# Side-chain replacements in a minibinder against a Streptomyces response regulator

The target is a two-component system response regulator from Streptomyces, or possibly one domain of it: MAPIRRSAASRWSRRESSTRPEPDAACPLTERELDVARLVAVGRTNQEICDRLVVSLSTVKTHLAKIQQKIDARNRVEIAAWAWERGMVRER

The starting design is a minibinder of 67 residues: SPEEDARDIREIARLASAGDFAGFERKSREALRKSPGSAMLRGFIEFLQENLARNPRRFLGPVAAQQ

Folding the sequences together gives this model.
Amino acid sequence: MAPIRRSAASRWSRRESSTRPEPDAACPLTERELDVARLVAVGRTNQEICDRLVVSLSTVKTHLAKIQQKIDARNRVEIAAWAWERGMVRER
Amino acid sequence: SPEEDARDIREIARLASAGDFAGFERKSREALRKSPGSAMLRGFIEFLQENLARNPRRFLGPVAAQQ
Repeated sequence: MAPIRRSAASRWSRRESSTRPEPDAACPLTERELDVARLVAVGRTNQEICDRLVVSLSTVKTHLAKIQQKIDARNRVEIAAWAWERGMVRER
Repeated sequence: SPEEDARDIREIARLASAGDFAGFERKSREALRKSPGSAMLRGFIEFLQENLARNPRRFLGPVAAQQ
């Protein structure tokens, strides 16, 4: 892609440099959705995800639904595959 | 190559997701033969084998319906 130095006017008032966690467009998921996807990819249950991330079961289920929509995944296998093929999984 | 490994992971997942376990096992062996040093590919295959053996309903059923 062309050089990104459009303007160096401000470090943190720039939406493009600090508000987007994916400057290389590698990930359509939010940071929380990524946390959930990684835990799915290491075999965690929904309750274990709730415990690890300190969120409700309703919140985990909402994240899973969004993940499925964003990456076109049918089940946990496909969510896990998505995370593994992108090198986002650490053995834990 | 990492791109080939990623493609193989996707195909292995598709076979497992479809319930084609014989195809999943065959593709896994083929992929590992092509990329014997890929820790990513081996890790995914081992993860999938273990989790499908332990809890196939969780991994093949709707994710939002699981507890």

The site is largely helical. On the target, Val77, Ala80, Ala81 and Trp84 offer a nonpolar surface, with Glu85 at one end and Asn46, Gln68, Asn75 and Arg76 supplying polar groups toward the other. The binder meets it with its first, third and fourth helices and a tail loop.

Every structure and outcome described here is a computed prediction, and none has been checked by measurement. Each step starts from the best design so far and is compared with it.

## 1. Met40Asn

The binder's Met40, in the third helix, rests against Trp84 and Glu85 of the target. With asparagine in its place the design outperforms the start in silico, and the replacement is carried forward.

Asn40 only grazes the target's Trp84 and Gly87. The binder's Phe44 and Phe47 gain contacts with the target's Ala80 and Gly43, respectively, while its Ser17 loses a hydrogen bond to the target's Glu78. A shorter, polar residue may suit this edge of the site and let the neighbouring rings settle.

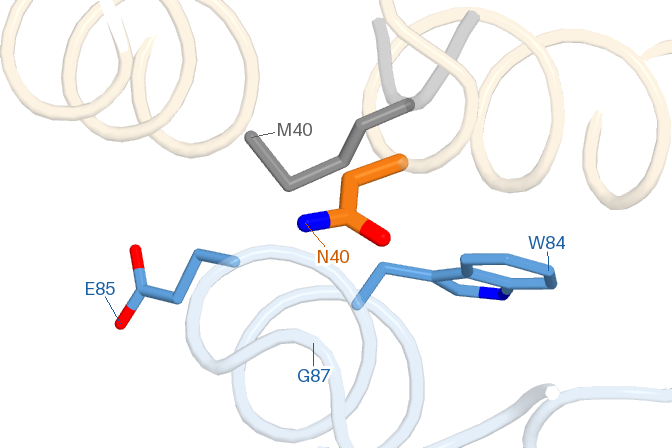
Met40Asn beside target Trp84, Glu85 and Gly87, with the old side chain gray, the new one orange and the target's residues blue. Dashes in these pictures mark polar contacts in a single prediction; the description keeps to bonds found in a majority of the models.

## 2. Phe47Ala

Phe47, also in the binder's third helix, covers the target's Ala41, Val42, Gly43 and Ala80. The predicted effect of shortening it to alanine is negative, so phenylalanine stays.

Ala47 touches only the target's Trp84. A broad ring can lie across a surface of small residues, and a methyl group probably leaves too much of that surface uncovered.

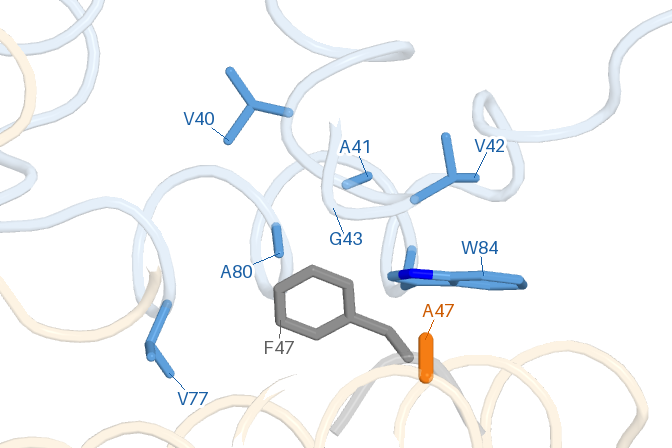
Phe47Ala with target Ala41, Val42, Gly43, Ala80 and Trp84 among the residues shown.

## 3. Leu60His

In the binder's fourth helix, Leu60 just brushes the target's Asn75 and Val77. The histidine variant ranks lower and is set aside.

His60 makes no lasting contact with the target. Next door, the binder's Phe59 shifts from the target's Gly43 to Val77 and loses its backbone hydrogen bond with Arg76. Leucine may therefore matter mainly for holding this part of the binder in position.

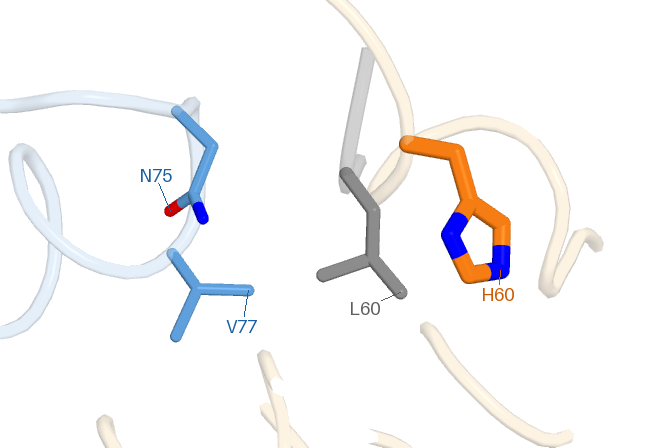
Leu60His with target Asn75 and Val77.

## 4. Leu60Glu

The same binder leucine, at the fringe of the target's Asn75 and Val77, now becomes glutamate. This design underperforms in silico and is not kept.

Glu60 finds no stable partner, and the binder's Phe59 shifts as before, giving up the same backbone bond. A new hydrogen bond from the binder's Arg58 to the backbone of target Gly43 does not compensate. The shared pattern suggests that the trouble is the removal of leucine.

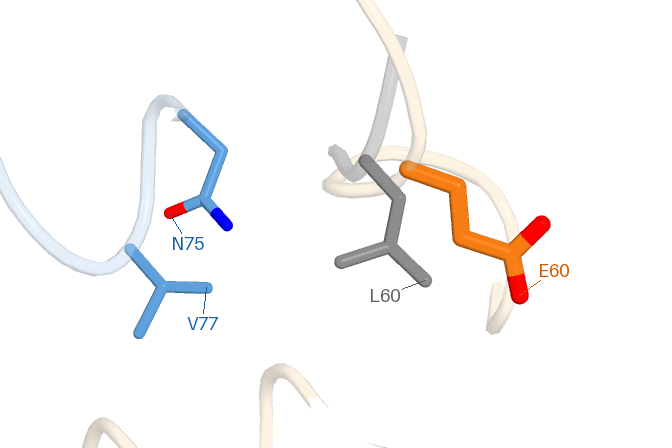
Leu60Glu with target Asn75 and Val77.

## 5. Gln66Ser

Gln66, in the binder's tail, forms a backbone hydrogen bond with the target's Asn46. Serine leaves the ranking essentially unchanged, and glutamine is retained.

Ser66 preserves that bond and adds one to the target's Arg76. A backbone interaction can survive a change of side chain, which may explain the tolerance. The extra bond brings no evident benefit.

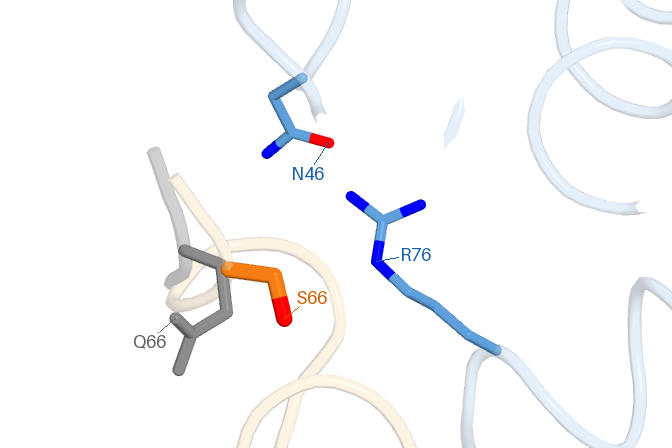
Gln66Ser with target Asn46 and Arg76.

## 6. Arg10Asn and Ala13Val

Both replacements fall in the binder's first helix. Arg10 lies against the target's Glu85 and forms a salt bridge with it, while Ala13 lightly touches the target's Val77 and Ala81. The pair produces a large predicted loss and is discarded.

The binder can no longer be placed on the target with confidence. Asparagine cannot form the salt bridge, and valine may crowd a tight spot, but this step cannot separate the two effects.

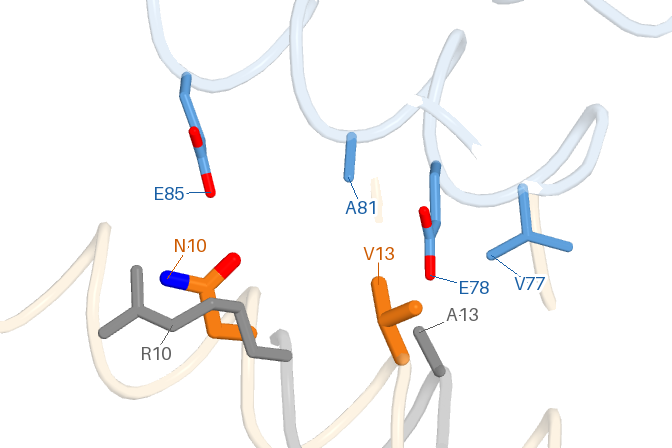
Arg10Asn and Ala13Val with target Val77, Glu78, Ala81 and Glu85.

## 7. Arg10Leu

Here the binder's Arg10, the salt-bridge partner of target Glu85, is replaced alone by leucine. The design ranks far lower, so arginine remains.

Leu10 still touches Glu85 but offers it no opposite charge. Elsewhere, the binder's Arg14 approaches the like-charged target Arg74, and its Gln66 loses the bond to target Asn46. Both variants lacking Arg10 fare badly, which suggests that the salt bridge helps anchor the binder and that packing alone is no substitute.

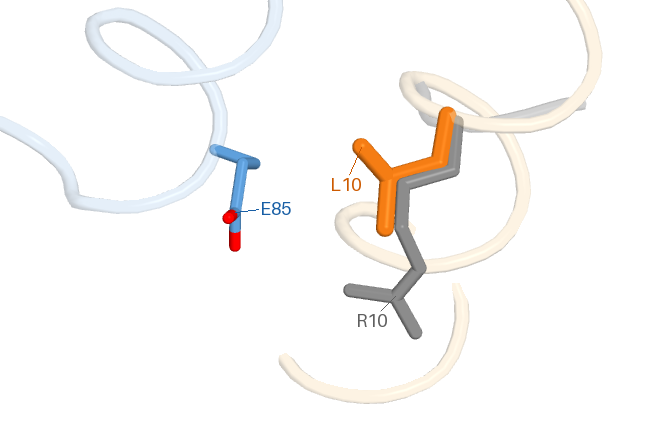
Arg10Leu with target Glu85.

## 8. Ile9Leu and Leu60Gln

Ile9, in the binder's first helix, sits against the target's Ala81, Trp84 and Glu85. It becomes leucine, while Leu60, lightly touching target Asn75 and Val77, becomes glutamine. The predicted effect is strongly negative, and neither replacement is kept.

Leu9 reaches only Glu85, and Gln60 has no persistent target contact. The binder's Phe59 again loses its backbone bond with target Arg76. The loss exceeds those seen for position 60 alone, hinting that isoleucine's branching matters, although neither replacement is tested by itself.

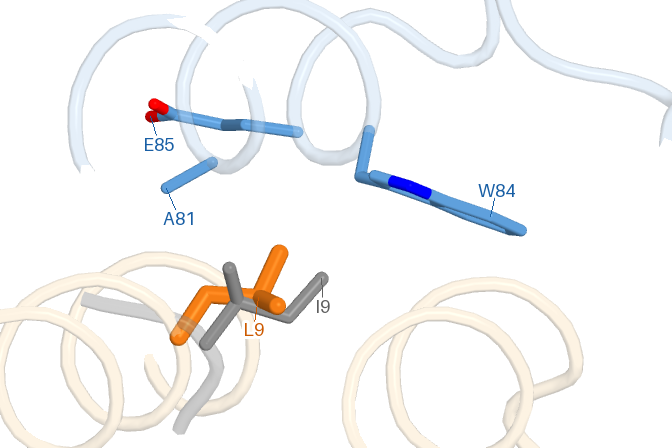
Ile9Leu with target Ala81, Trp84 and Glu85.

## 9. Gly43Asn

The binder's own Gly43, in its third helix, makes only a glancing contact with the target's Trp84. The asparagine variant ranks about level and is not adopted.

Asn43 lies against the tryptophan, and the binder's Ser17 regains its bond to target Glu78. However, the binder's Phe44 loses target Ala80 and its Phe59 loses target Gly43. There appears to be room for a side chain, with gains and losses roughly cancelling.

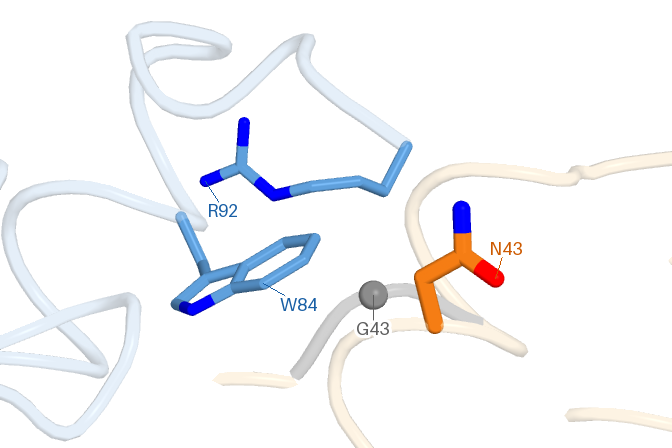
Gly43Asn with target Trp84 and Arg92.

## 10. Leu60Ala

The binder's Leu60, with its slight contact to target Asn75 and Val77, is trimmed to alanine. The result is a predicted loss, and leucine stays.

Ala60 has no steady hold on the target, and the binder's Phe59 once more loses its backbone bond with target Arg76. Since alanine is nonpolar, added polarity cannot be the whole explanation at this position. Leucine's bulk and shape probably support the neighbouring backbone.

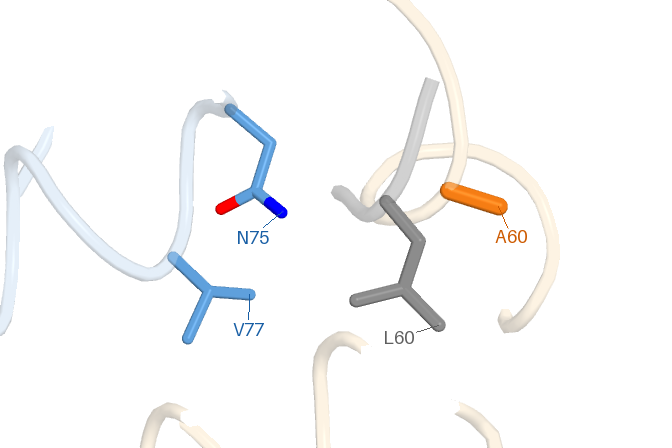
Leu60Ala with target Asn75 and Val77.

## 11. Phe59Leu

Phe59, in the binder's fourth helix, touches the target's Gly43 and Arg76 and makes the backbone-to-backbone hydrogen bond with Arg76. Leucine ranks higher, and this variant becomes the best design so far.

Leu59 keeps the bond and nestles against the target's Arg76 and Val77, while the binder's Asn40 moves onto target Trp84. The smaller, branched side chain seems able to reach Val77 without sacrificing the backbone pairing. The gain comes despite the binder's Arg58 lying near the like-charged Arg76.

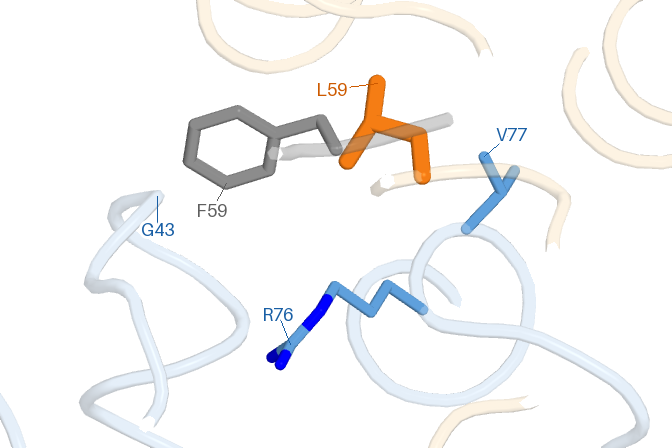
Phe59Leu with target Gly43, Arg76 and Val77.

## 12. Ala64Ile

Ala64, in the binder's tail, skims the target's Lys61. Isoleucine has no clear predicted effect, so alanine is retained.

Ile64 rests on the target's Lys61 and Ala65 and forms a backbone hydrogen bond with Lys61. The binder's Val63 also gains a backbone bond to target Asn46. The contacts do not explain why these additions leave the ranking where it was.

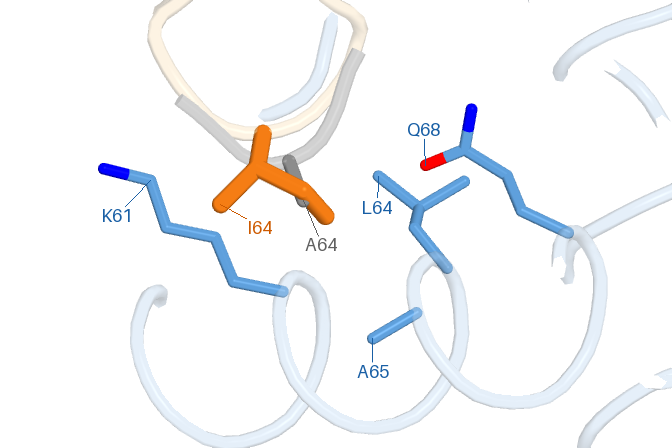
Ala64Ile with target Lys61, Leu64, Ala65 and Gln68, the old binder laid onto the new pose.

## 13. Pro62Asp and Val63Pro

Two adjacent tail residues of the binder change together. Pro62 has no regular target contact, whereas Val63 sits among the target's Leu64, Gln68, Asn75, Arg76 and Ile79. The pair gives a predicted gain, and both replacements are carried forward.

Asp62 forms a hydrogen bond with Gln68. Pro63 keeps valine's contacts except Ile79 and adds a backbone bond to target Asn46. Aspartate supplies a polar partner, and proline's ring may steady the loop in its niche, but the credit cannot be divided between them.

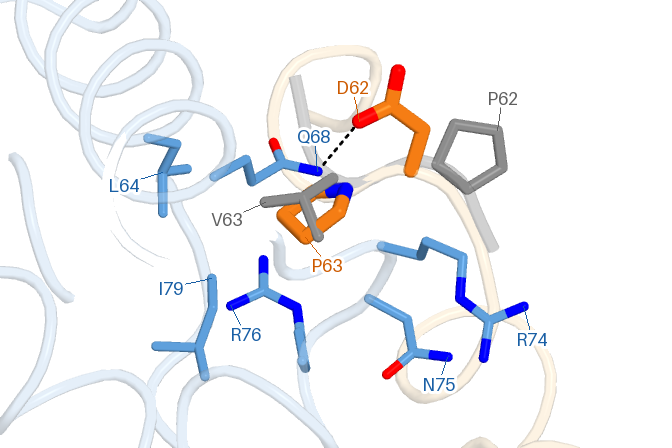
Pro62Asp and Val63Pro with target Leu64, Gln68, Arg74, Asn75, Arg76 and Ile79.

## 14. Glu3Lys and Leu48Arg

Glu3, near the start of the binder's first helix, has no sustained contact with the target. Leu48, in its third helix, presses on the target's Val77. With lysine and arginine in these respective positions, the design underperforms severely in silico and is dropped.

No reliable binding arrangement emerges. Arginine would put a long, charged side chain against a nonpolar valine, making it the likelier cause, though this pair alone cannot establish that.

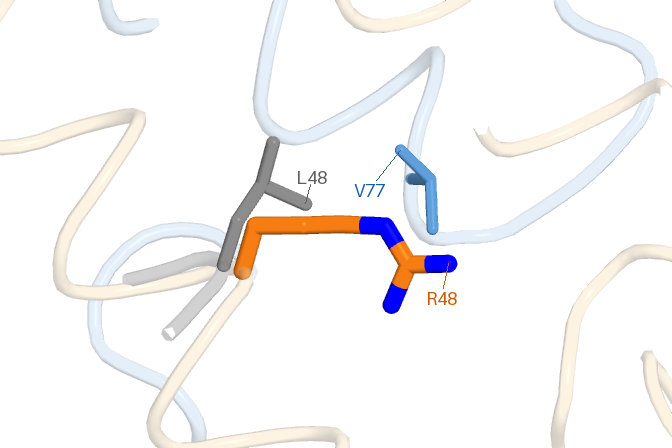
Leu48Arg with target Val77.

## 15. Pro63Gln

The binder's Pro63 fits among the target's Leu64, Gln68, Asn75 and Arg76, with its backbone bonded to Asn46. Glutamine brings a large predicted loss, so proline stays.

Gln63 holds none of these contacts, and the binder's Asp62 and Ala64 lose their partners too, target Gln68 and Ala65. Valine and proline both occupy the niche, so it probably calls for a compact, nonpolar side chain to pin down the tail.

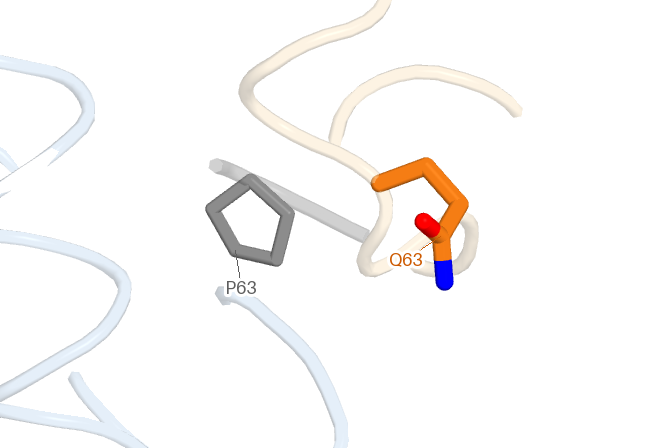
Pro63Gln, with the old binder laid onto the new pose.

## 16. Glu3Lys

The binder's Glu3, which has no steady target partner, now becomes lysine on its own. The predicted effect is neutral, and glutamate is retained.

Lys3 likewise forms no lasting contact. Because this charge reversal is tolerated, the large loss in step 14 most likely comes from Leu48Arg.

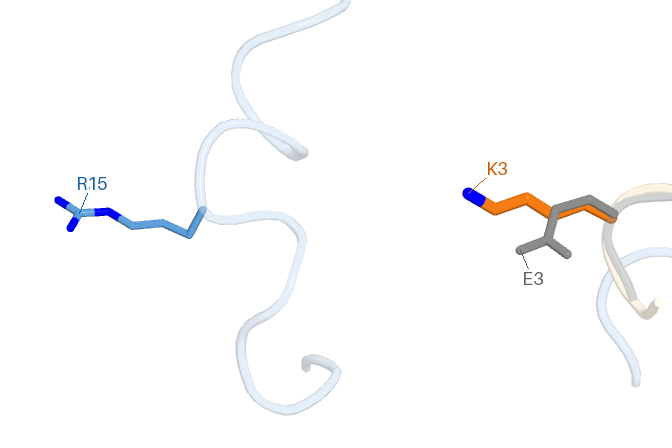
Glu3Lys with target Arg15.

## 17. Ser17Tyr

Ser17, in the binder's first helix, forms a hydrogen bond with the target's Asn75. The tyrosine variant ranks much lower and is not kept.

Tyr17 leans on the target's Asn75 and Val77 without that bond, and the binder shifts on the site. Its Ile9 leaves target Trp84, its Leu48 leaves target Val77, and its Arg10 no longer lies against target Glu85. A new salt bridge between binder Arg58 and target Glu48 does not make up for this. The ring is probably too large for the space serine occupies.

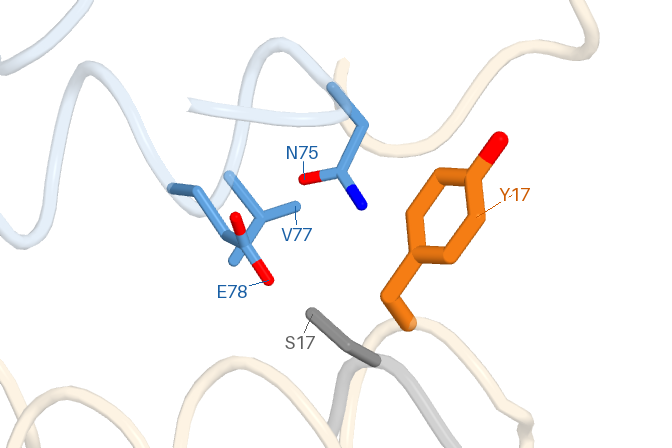
Ser17Tyr with target Asn75, Val77 and Glu78.

## What this target wants from a binder

The best design overall comes from step 13 and carries Met40Asn, Phe59Leu, Pro62Asp and Val63Pro. It ranks far higher than the start, and its interface is predicted with confidence.

Its sequence is: SPEEDARDIREIARLASAGDFAGFERKSREALRKSPGSANLRGFIEFLQENLARNPRRLLGDPAAQQ

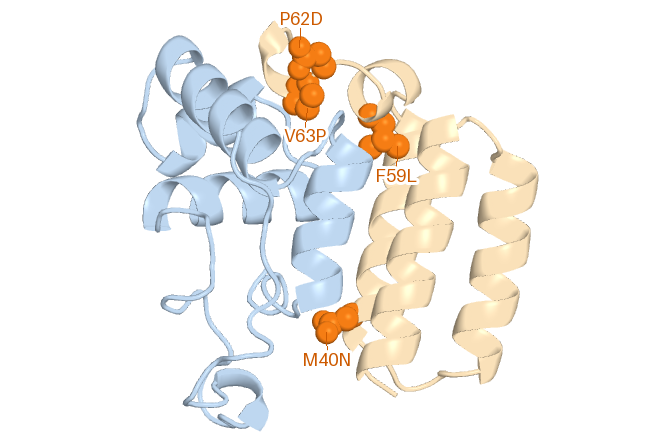
The final complex, with the target pale blue, the binder pale orange and the side chains that differ from the start as orange spheres.

The predictions favor closely fitted nonpolar side chains across the middle of the site. The binder's Ile9 and Phe44 cover the target's Ala81 and Trp84, although Phe44 is never varied. Its Phe47 spreads over target Ala41, Gly43 and Ala80, and its Leu48 and Leu59 meet target Val77. Leucine is also preferred at binder position 60, apparently to support the backbone bond between Leu59 and target Arg76.

Around this core, they favor a positive charge at binder position 10 for the target's Glu85, a small hydrogen-bonding residue at 17 for Asn75, and asparagine over methionine at 40 beside Trp84. In the tail, they favor Asp62, bonded to target Gln68, together with a compact, nonpolar residue at 63, here proline. Binder positions 3, 43, 64 and 66 tolerate the replacements tried without gaining from them.

The changes to avoid in the binder, on these predictions, are removing the charge at 10, adding bulk at 17, shrinking Phe47, replacing Leu60, placing a long polar side chain at 63 and, probably, putting a charge at 48. Added contacts alone do not ensure a predicted gain, so a replacement is best judged also by what happens to its neighbours.